# Fitting a minibinder to the helices of FrmR

The binder covered a helical surface of FrmR, a bacterial transcriptional repressor. One stretch of this surface offered positively charged arginine and lysine, another offered serines, and both held glutamines alongside small glycine and alanine residues that let a partner approach closely.

Target sequence: MPHSPEEKKQALVRVRRIKGQIAALEQAIENEAECSSLLQQLASVRGAVKGLMTVVLESYLREEFPDTNKRRGSQTKSINDAISIVRSYLR

Starting binder, 66 residues: SPDLTEDEMLTLQYQVANKAVEKVPGAVMDYDKEEKLVDKLIKKYKANPSLTREELIEFAMEILRQ

Modelled complex:
Amino acid sequence: MPHSPEEKKQALVRVRRIKGQIAALEQAIENEAECSSLLQQLASVRGAVKGLMTVVLESYLREEFPDTNKRRGSQTKSINDAISIVRSYLR
Amino acid sequence: SPDLTEDEMLTLQYQVANKAVEKVPGAVMDYDKEEKLVDKLIKKYKANPSLTREELIEFAMEILRQ
């Protein structure tokens, strides 16, 4: 769950974009678009979903390991390193 | 545009982007490129809502050729 108003807003923007992509895909299928076009559209949707998954996962990790002024140096660096590793797997 | 909801605008501009990619040889679309293209299409249409679908497709094709 995005844990800040800004993170929530950005996640919702991504969701609305994916809705537009899916609506376009639905109409392309109804209009019997060529398979190459459908596969390209599906690849775009997959990339958008992966981007959203990254945002949600980053929010989850920050919620489970919140930054504090008492631990900001070592723990914050470790959390950011973990997020970077996870983002590489979601690419 | 006052004539389109946000959902209708997004559907239209992704349709425009998809058609433009089909029409430009060698065009490759990824999420970041498509998001930027759709942003430009929305801005273009809002500046001139009388643009036709075909005109928007031509605009998108010009961007993809760059």

All structures and binding effects described here were computed, and none was measured.

In the starting model, the binder's first helix ran from FrmR's Arg16 and Lys19 across to its Ser37 and Gln41. The second helix met the target's Arg17, Gln21, Ser44, Gly47 and Ala48. Each mutant was made from the best design so far and compared with it. Residues below belong to the binder unless assigned to FrmR, the target.

## 1. Tyr14Phe, Gln15Glu, Val21Thr

The mutant carrying Tyr14Phe, Gln15Glu and Val21Thr ranked far lower than the start. Tyr14 had rested against FrmR's Arg17, Gly20 and Gln21, Gln15 had hydrogen-bonded to target Gln27, and Val21 had grazed target Gln40. No reliable bound arrangement emerged, so the lost hydroxyl and the added negative charge were only possible causes.

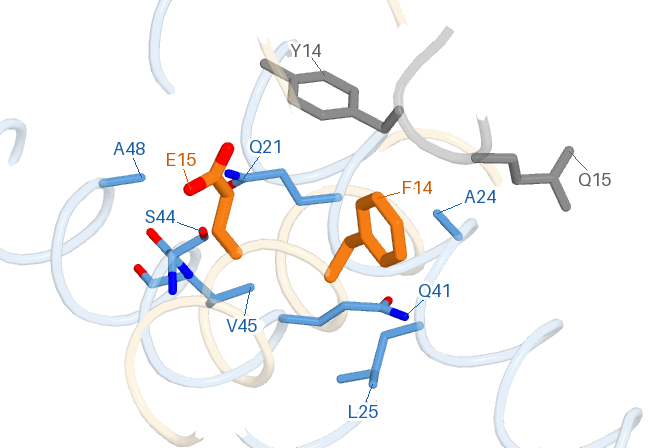
Tyr14Phe and Gln15Glu overlaid on the earlier pose, with old side chains gray, new ones orange, and target residues including Gln21, Ala24 and Gln41 blue. Only one of the repeated predictions is pictured each time, with dashes for its possible hydrogen bonds; the text follows the consensus of the predictions, so the two can differ.

## 2. Glu34Gln, Lys36Ala

Glu34Gln with Lys36Ala was predicted to strengthen binding, and both swaps were kept. On the second helix, Glu34 had hydrogen-bonded to FrmR's Gln21 and Ser44, while the neutral glutamine retained only the first bond. Position 36 made no lasting contact, and Glu6 lost its salt bridge to target Arg16. These contacts did not explain the gain.

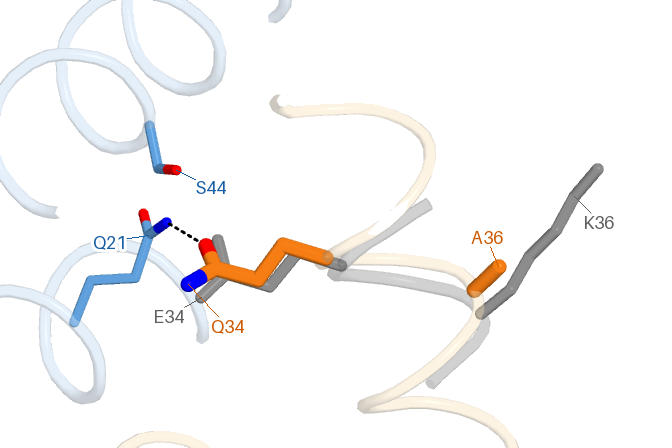
Glu34Gln and Lys36Ala with FrmR's Gln21 and Ser44.

## 3. Asp3Asn, Gln13Met, Tyr31Asn

With Asp3Asn, Gln13Met and Tyr31Asn, the mutant ranked higher and became the best design so far. Only position 31 steadily touched FrmR, where asparagine lay against target Gly47 and Ala48 as tyrosine had. A compact amide may have suited that close approach better than a bulky ring, though the other swaps could have contributed.

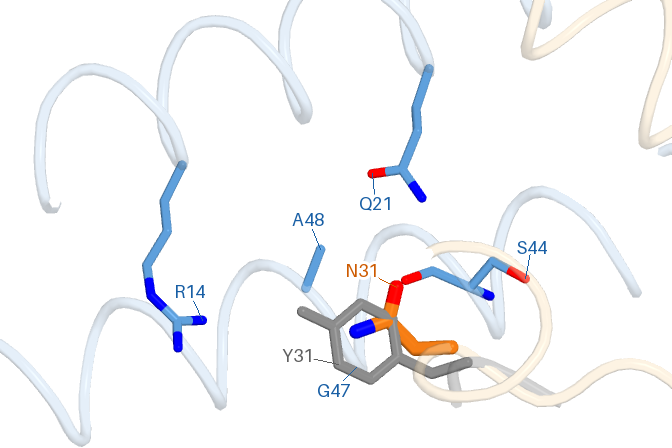
Tyr31Asn with target Gln21, Ser44, Gly47 and Ala48.

## 4. Gln15Ala, Phe59Tyr

Gln15Ala and Phe59Tyr strengthened predicted binding and were carried forward. Gln15 had leaned on FrmR's Ala24, whereas alanine only brushed target Ala24 and Gln27. Position 59, on the third helix, stayed out of the interface. Elsewhere, Glu6 eased off target Arg16, and Asn31 gained a hydrogen bond to target Gln21. That bond may have helped, but neither swap could be credited alone.

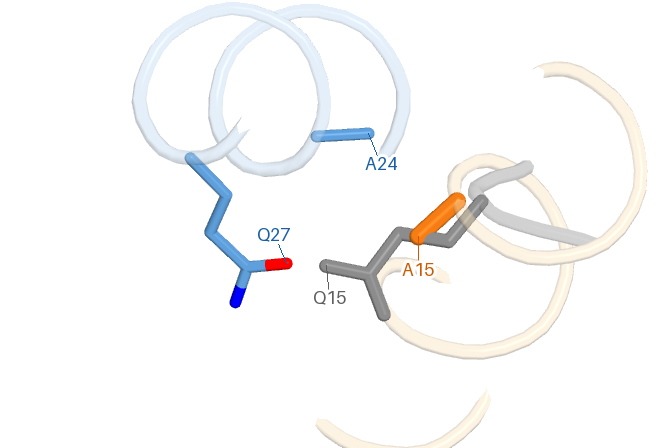
Gln15Ala beside FrmR's Ala24 and Gln27.

## 5. Glu22Lys, Gln34Met, Glu35Lys

Together, Glu22Lys, Gln34Met and Glu35Lys ranked far lower, and the binder could not be placed with confidence. Glu22 had hydrogen-bonded to FrmR's Ser37 and Gln34 to its Gln21, while Glu35 had formed a salt bridge with its Arg17. Methionine lacked the bonding amide, and Lys35 would have brought a positive charge near that arginine. Either change could have hurt, as could the charge reversal at position 22.

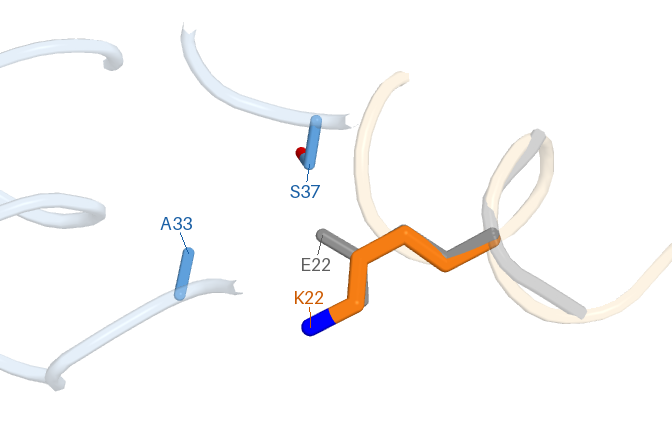
Glu22Lys superimposed on the earlier pose, with target Ala33 and Ser37.

## 6. Leu10Val, Val21Thr, Val38Glu

Leu10Val, Val21Thr and Val38Glu were predicted to weaken binding greatly. Leu10 had nestled against FrmR's Arg16 and Arg17, while Val21 and Val38 had only skimmed target Gln40 and Arg17, respectively. The shorter valine at position 10 may have failed to reach the arginines' hydrocarbon stems, but there was no trustworthy complex to confirm this.

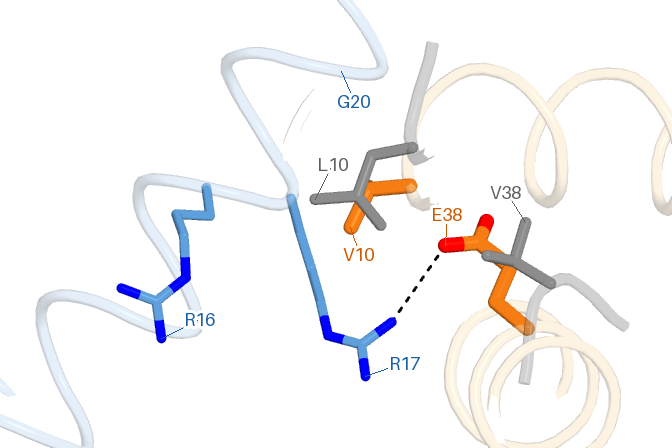
Leu10Val and Val38Glu with FrmR's Arg16, Arg17 and Gly20.

## 7. Glu6Val, Tyr14Phe, Ala15Arg

The combination of Glu6Val, Tyr14Phe and Ala15Arg ranked far lower. Yet position 6 still grazed FrmR's Arg16, Phe14 kept the tyrosine's packing partners, and Arg15 lay across target Ala24 and Gln27, hydrogen-bonding to the latter. The contacts therefore left the drop unexplained. Losing the hydroxyl, or making the binder more positive near a positively charged patch, may have mattered.

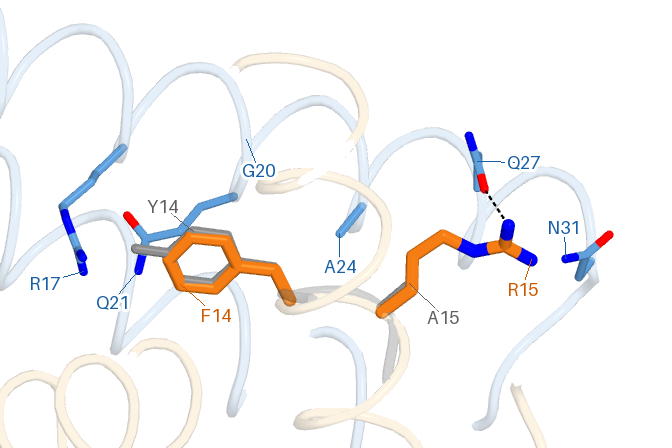
Tyr14Phe and Ala15Arg with target Arg17, Gly20, Gln21, Ala24 and Gln27.

## 8. Tyr14Ser, Asn31His

Predicted binding weakened with Tyr14Ser and Asn31His. Serine hardly reached the surface that the ring had covered. Histidine stayed against FrmR's Gly47 and Ala48 but gave up the hydrogen bond to its Gln21 and the packing against its Ser44. Gln34 also lost its bond to target Gln21, and Glu35 its salt bridge to target Arg17, suggesting that the original residues had helped position their neighbors.

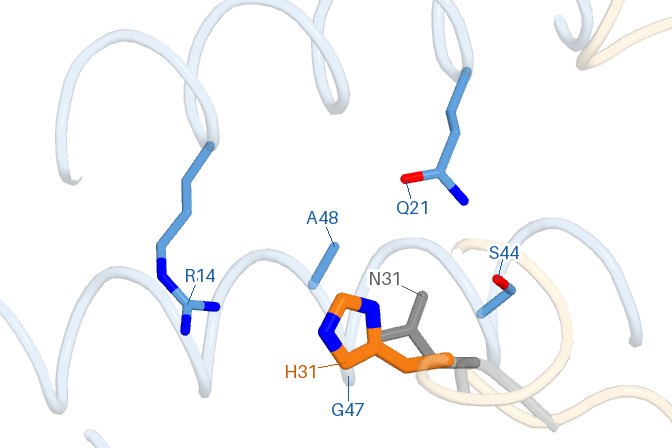
Asn31His with FrmR's Gln21, Ser44, Gly47 and Ala48.

## 9. Thr11Tyr, Tyr14Ser

Pairing Thr11Tyr with Tyr14Ser gave a mutant that ranked far lower and had no dependable binding position. Thr11 had sat against FrmR's Ala23, where a large ring may have been crowded, while serine again removed the broad side chain over target Gly20. A tyrosine one helical turn away evidently did not stand in for Tyr14.

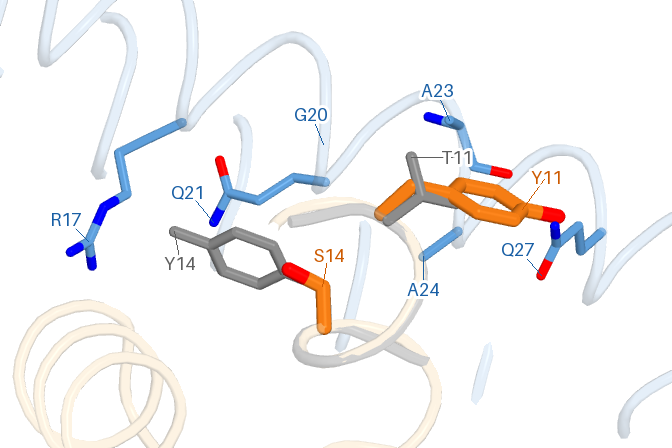
Thr11Tyr and Tyr14Ser overlaid on the earlier pose, with target Arg17, Gly20, Gln21 and Ala23.

## 10. Tyr14Pro, Asn18Gly

Tyr14Pro and Asn18Gly sharply weakened predicted binding, leaving the binder's placement uncertain. The swaps removed both the aromatic ring and the amide that had hydrogen-bonded to FrmR's Gln41. Proline interrupts a helix's backbone hydrogen bonds and glycine adds flexibility, so the first helix itself may also have suffered.

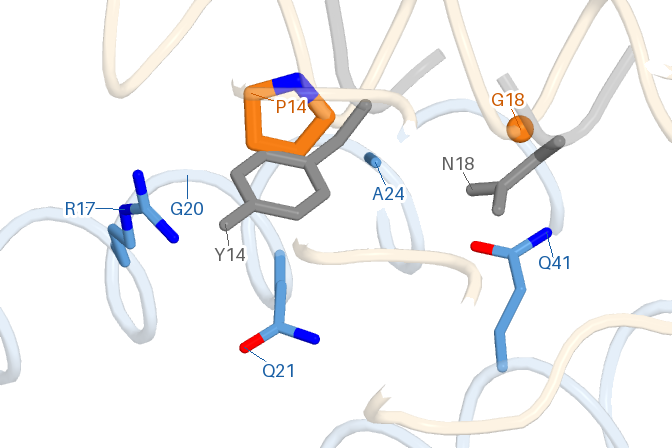
Tyr14Pro and Asn18Gly with FrmR's Arg17, Gly20, Gln21 and Gln41.

## 11. Val21Thr, Asp30Glu

Val21Thr with Asp30Glu ranked about the same and was not adopted. Threonine brushed FrmR's Gln40 as valine had, and loop position 30 lost a faint contact with target Ser44. Asn31 moved its hydrogen bond from target Gln21 to target Ser44, which Gln34 now bonded too. The result suggested that Val21Thr had not been the main problem in mutants 1 and 6.

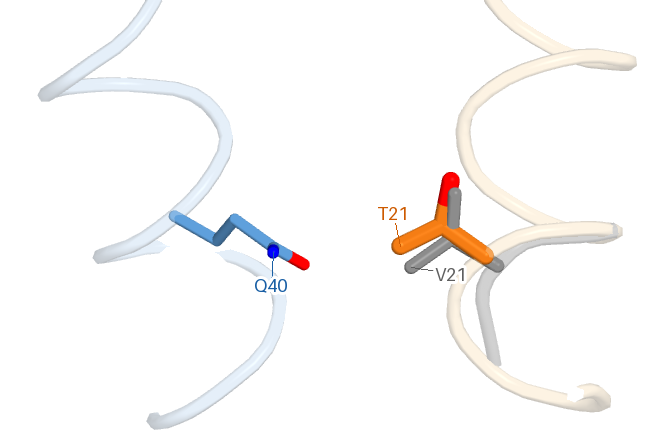
Val21Thr beside target Gln40.

## 12. Glu6Ala, Asn18Thr, Glu22Asn

The swaps Glu6Ala, Asn18Thr and Glu22Asn put this mutant far lower in the ranking. Ala6 lost a marginal contact with FrmR's Arg16. Thr18 still touched target Gln41 but no longer hydrogen-bonded to it, while Asn22 kept the bond to target Ser37 without the packing. Shorter side chains may have fitted less well, and the removal of two negative charges could have added to the cost.

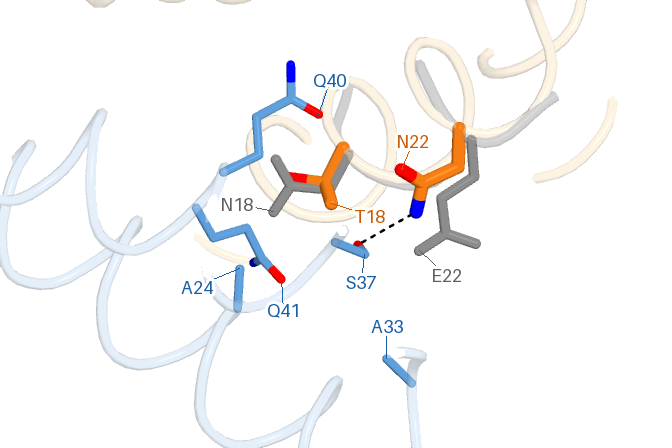
Asn18Thr and Glu22Asn with FrmR's Ser37, Gln40 and Gln41.

## 13. Glu6Trp, Gln34Asn, Asp39Trp

Much weaker binding was predicted for Glu6Trp, Gln34Asn and Asp39Trp, and no convincing complex formed. Tryptophan could not replace the salt bridge from Asp39 to FrmR's Arg17, and Asn34 may have been too short to reach target Gln21. Trading two acids for bulky rings near the target's arginines was probably a poor match as well.

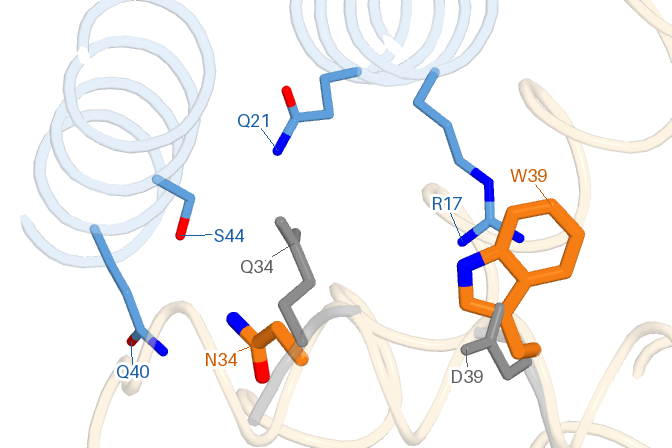
Asp39Trp and Gln34Asn superimposed on the earlier pose, with target Arg17, Gln21 and Ser44.

## 14. Val21Phe, Lys23Arg, Ile63Val

The mutant carrying Val21Phe, Lys23Arg and Ile63Val ranked higher and became the best design so far. None of the new side chains held a steady contact with FrmR. However, loop residue Met29 settled against target Gln40 and Gln41, and Asn31 gained a hydrogen bond to the backbone of target Ser44 while losing one to target Gln21. Leu10 slipped off target Arg17. The benefit was probably indirect, perhaps through a better-seated loop, and could not be assigned to one swap.

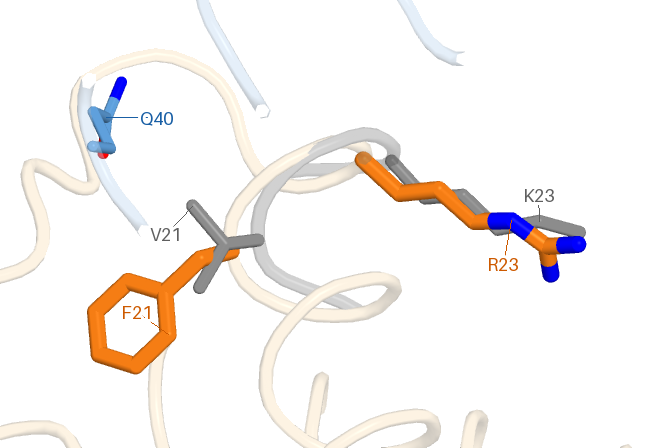
Val21Phe and Lys23Arg with FrmR's Gln40.

## 15. Met29Tyr, Gln34Thr

Met29Tyr and Gln34Thr were predicted to weaken binding. Tyrosine still covered FrmR's Gln40 and Gln41, but the backbone hydrogen bond between position 29 and target Gln40 disappeared. Threonine lost the bonds that Gln34 had made to target Gln21 and Ser44, presumably for lack of reach. Asn31 also let go of the target's backbone, so a thinner polar network was a likely cause.

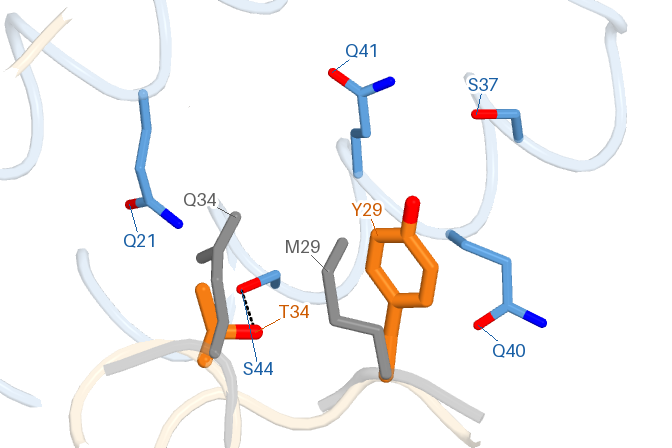
Met29Tyr and Gln34Thr with target Gln21, Gln40, Gln41 and Ser44.

## 16. Leu10Ala, Glu22Ala

With Leu10Ala and Glu22Ala, the design ranked lower. Leu10 had pressed against FrmR's Arg16 and Glu22 against its Ser37, and the alanines left only glancing contacts. Reduced packing toward both ends of the first helix plausibly accounted for the decline, although each swap's share was unknown.

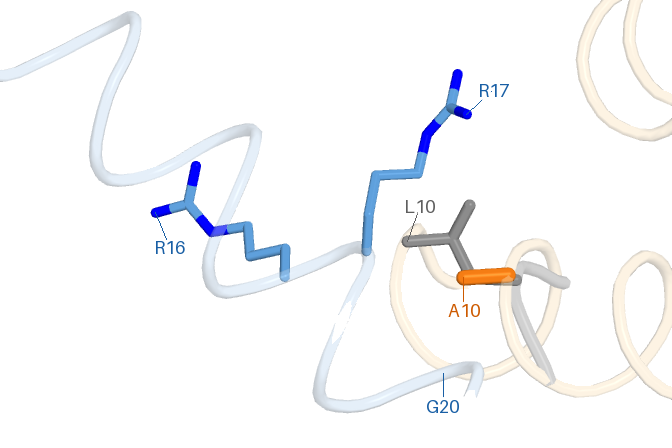
Leu10Ala with FrmR's Arg16, Arg17 and Gly20.

## 17. Thr11Ser, Asn18Tyr, Asn31His

Thr11Ser, Asn18Tyr and Asn31His greatly weakened predicted binding. Serine only skimmed FrmR's Ala23, where threonine had fitted closely. Tyr18 touched target Gln41 without a hydrogen bond, and His31 lost the bonds to both the side chain and backbone of target Ser44. The backbone bond between Met29 and target Gln40 went too. The rings apparently preserved some contact but not the bonding geometry of the small amides.

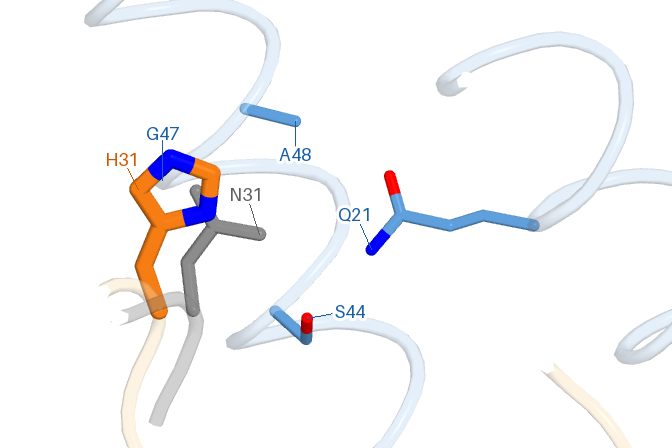
Asn31His with target Gln21, Ser44, Gly47 and Ala48.

## The resulting design

Mutant 14 was the best overall. It ranked far higher than the start, and its interface was predicted with confidence. It carried Asp3Asn, Gln13Met, Gln15Ala, Val21Phe, Lys23Arg, Tyr31Asn, Glu34Gln, Lys36Ala, Phe59Tyr and Ile63Val.

Final sequence: SPNLTEDEMLTLMYAVANKAFERVPGAVMDNDKQEALVDKLIKKYKANPSLTREELIEYAMEVLRQ

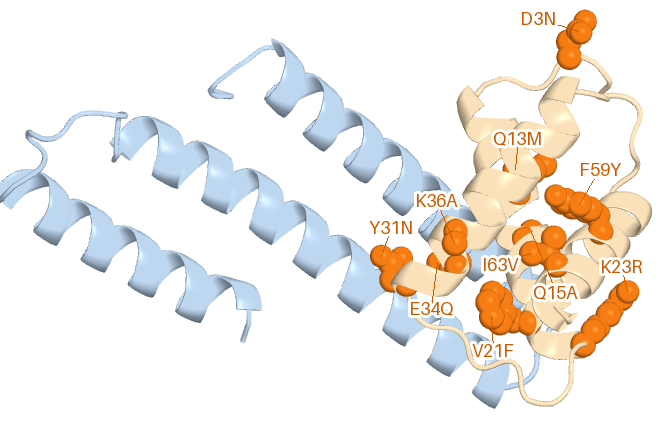
The whole final complex, with FrmR pale blue, the binder pale orange, and side chains that differ from the start as orange spheres.

## What FrmR wanted from a binder

On the first helix, the predictions favored close packing: leucine at position 10 against target Arg16, threonine at 11 against target Ala23, and tyrosine at 14 over target Arg17, Gly20 and Gln21. Farther along, Asn18 hydrogen-bonded to target Gln41 and Glu22 rested on target Ser37.

In the loop and second helix, they favored Met29 against target Gln40 and Gln41, followed by amides of suitable length: a short asparagine at 31 for target Ser44, and a longer glutamine at 34 spanning target Gln21 and Ser44. Acidic side chains met the positive patch, with Asp7 pairing with target Lys19, and Glu35 and Asp39 with target Arg17.

Because swaps always came in groups, these preferences remained inferences. The predictions went against mutants that trimmed the packing residues, replaced Tyr14, exchanged the amides at 18, 31 or 34, put proline and glycine in the first helix, or removed the acids facing FrmR's arginines.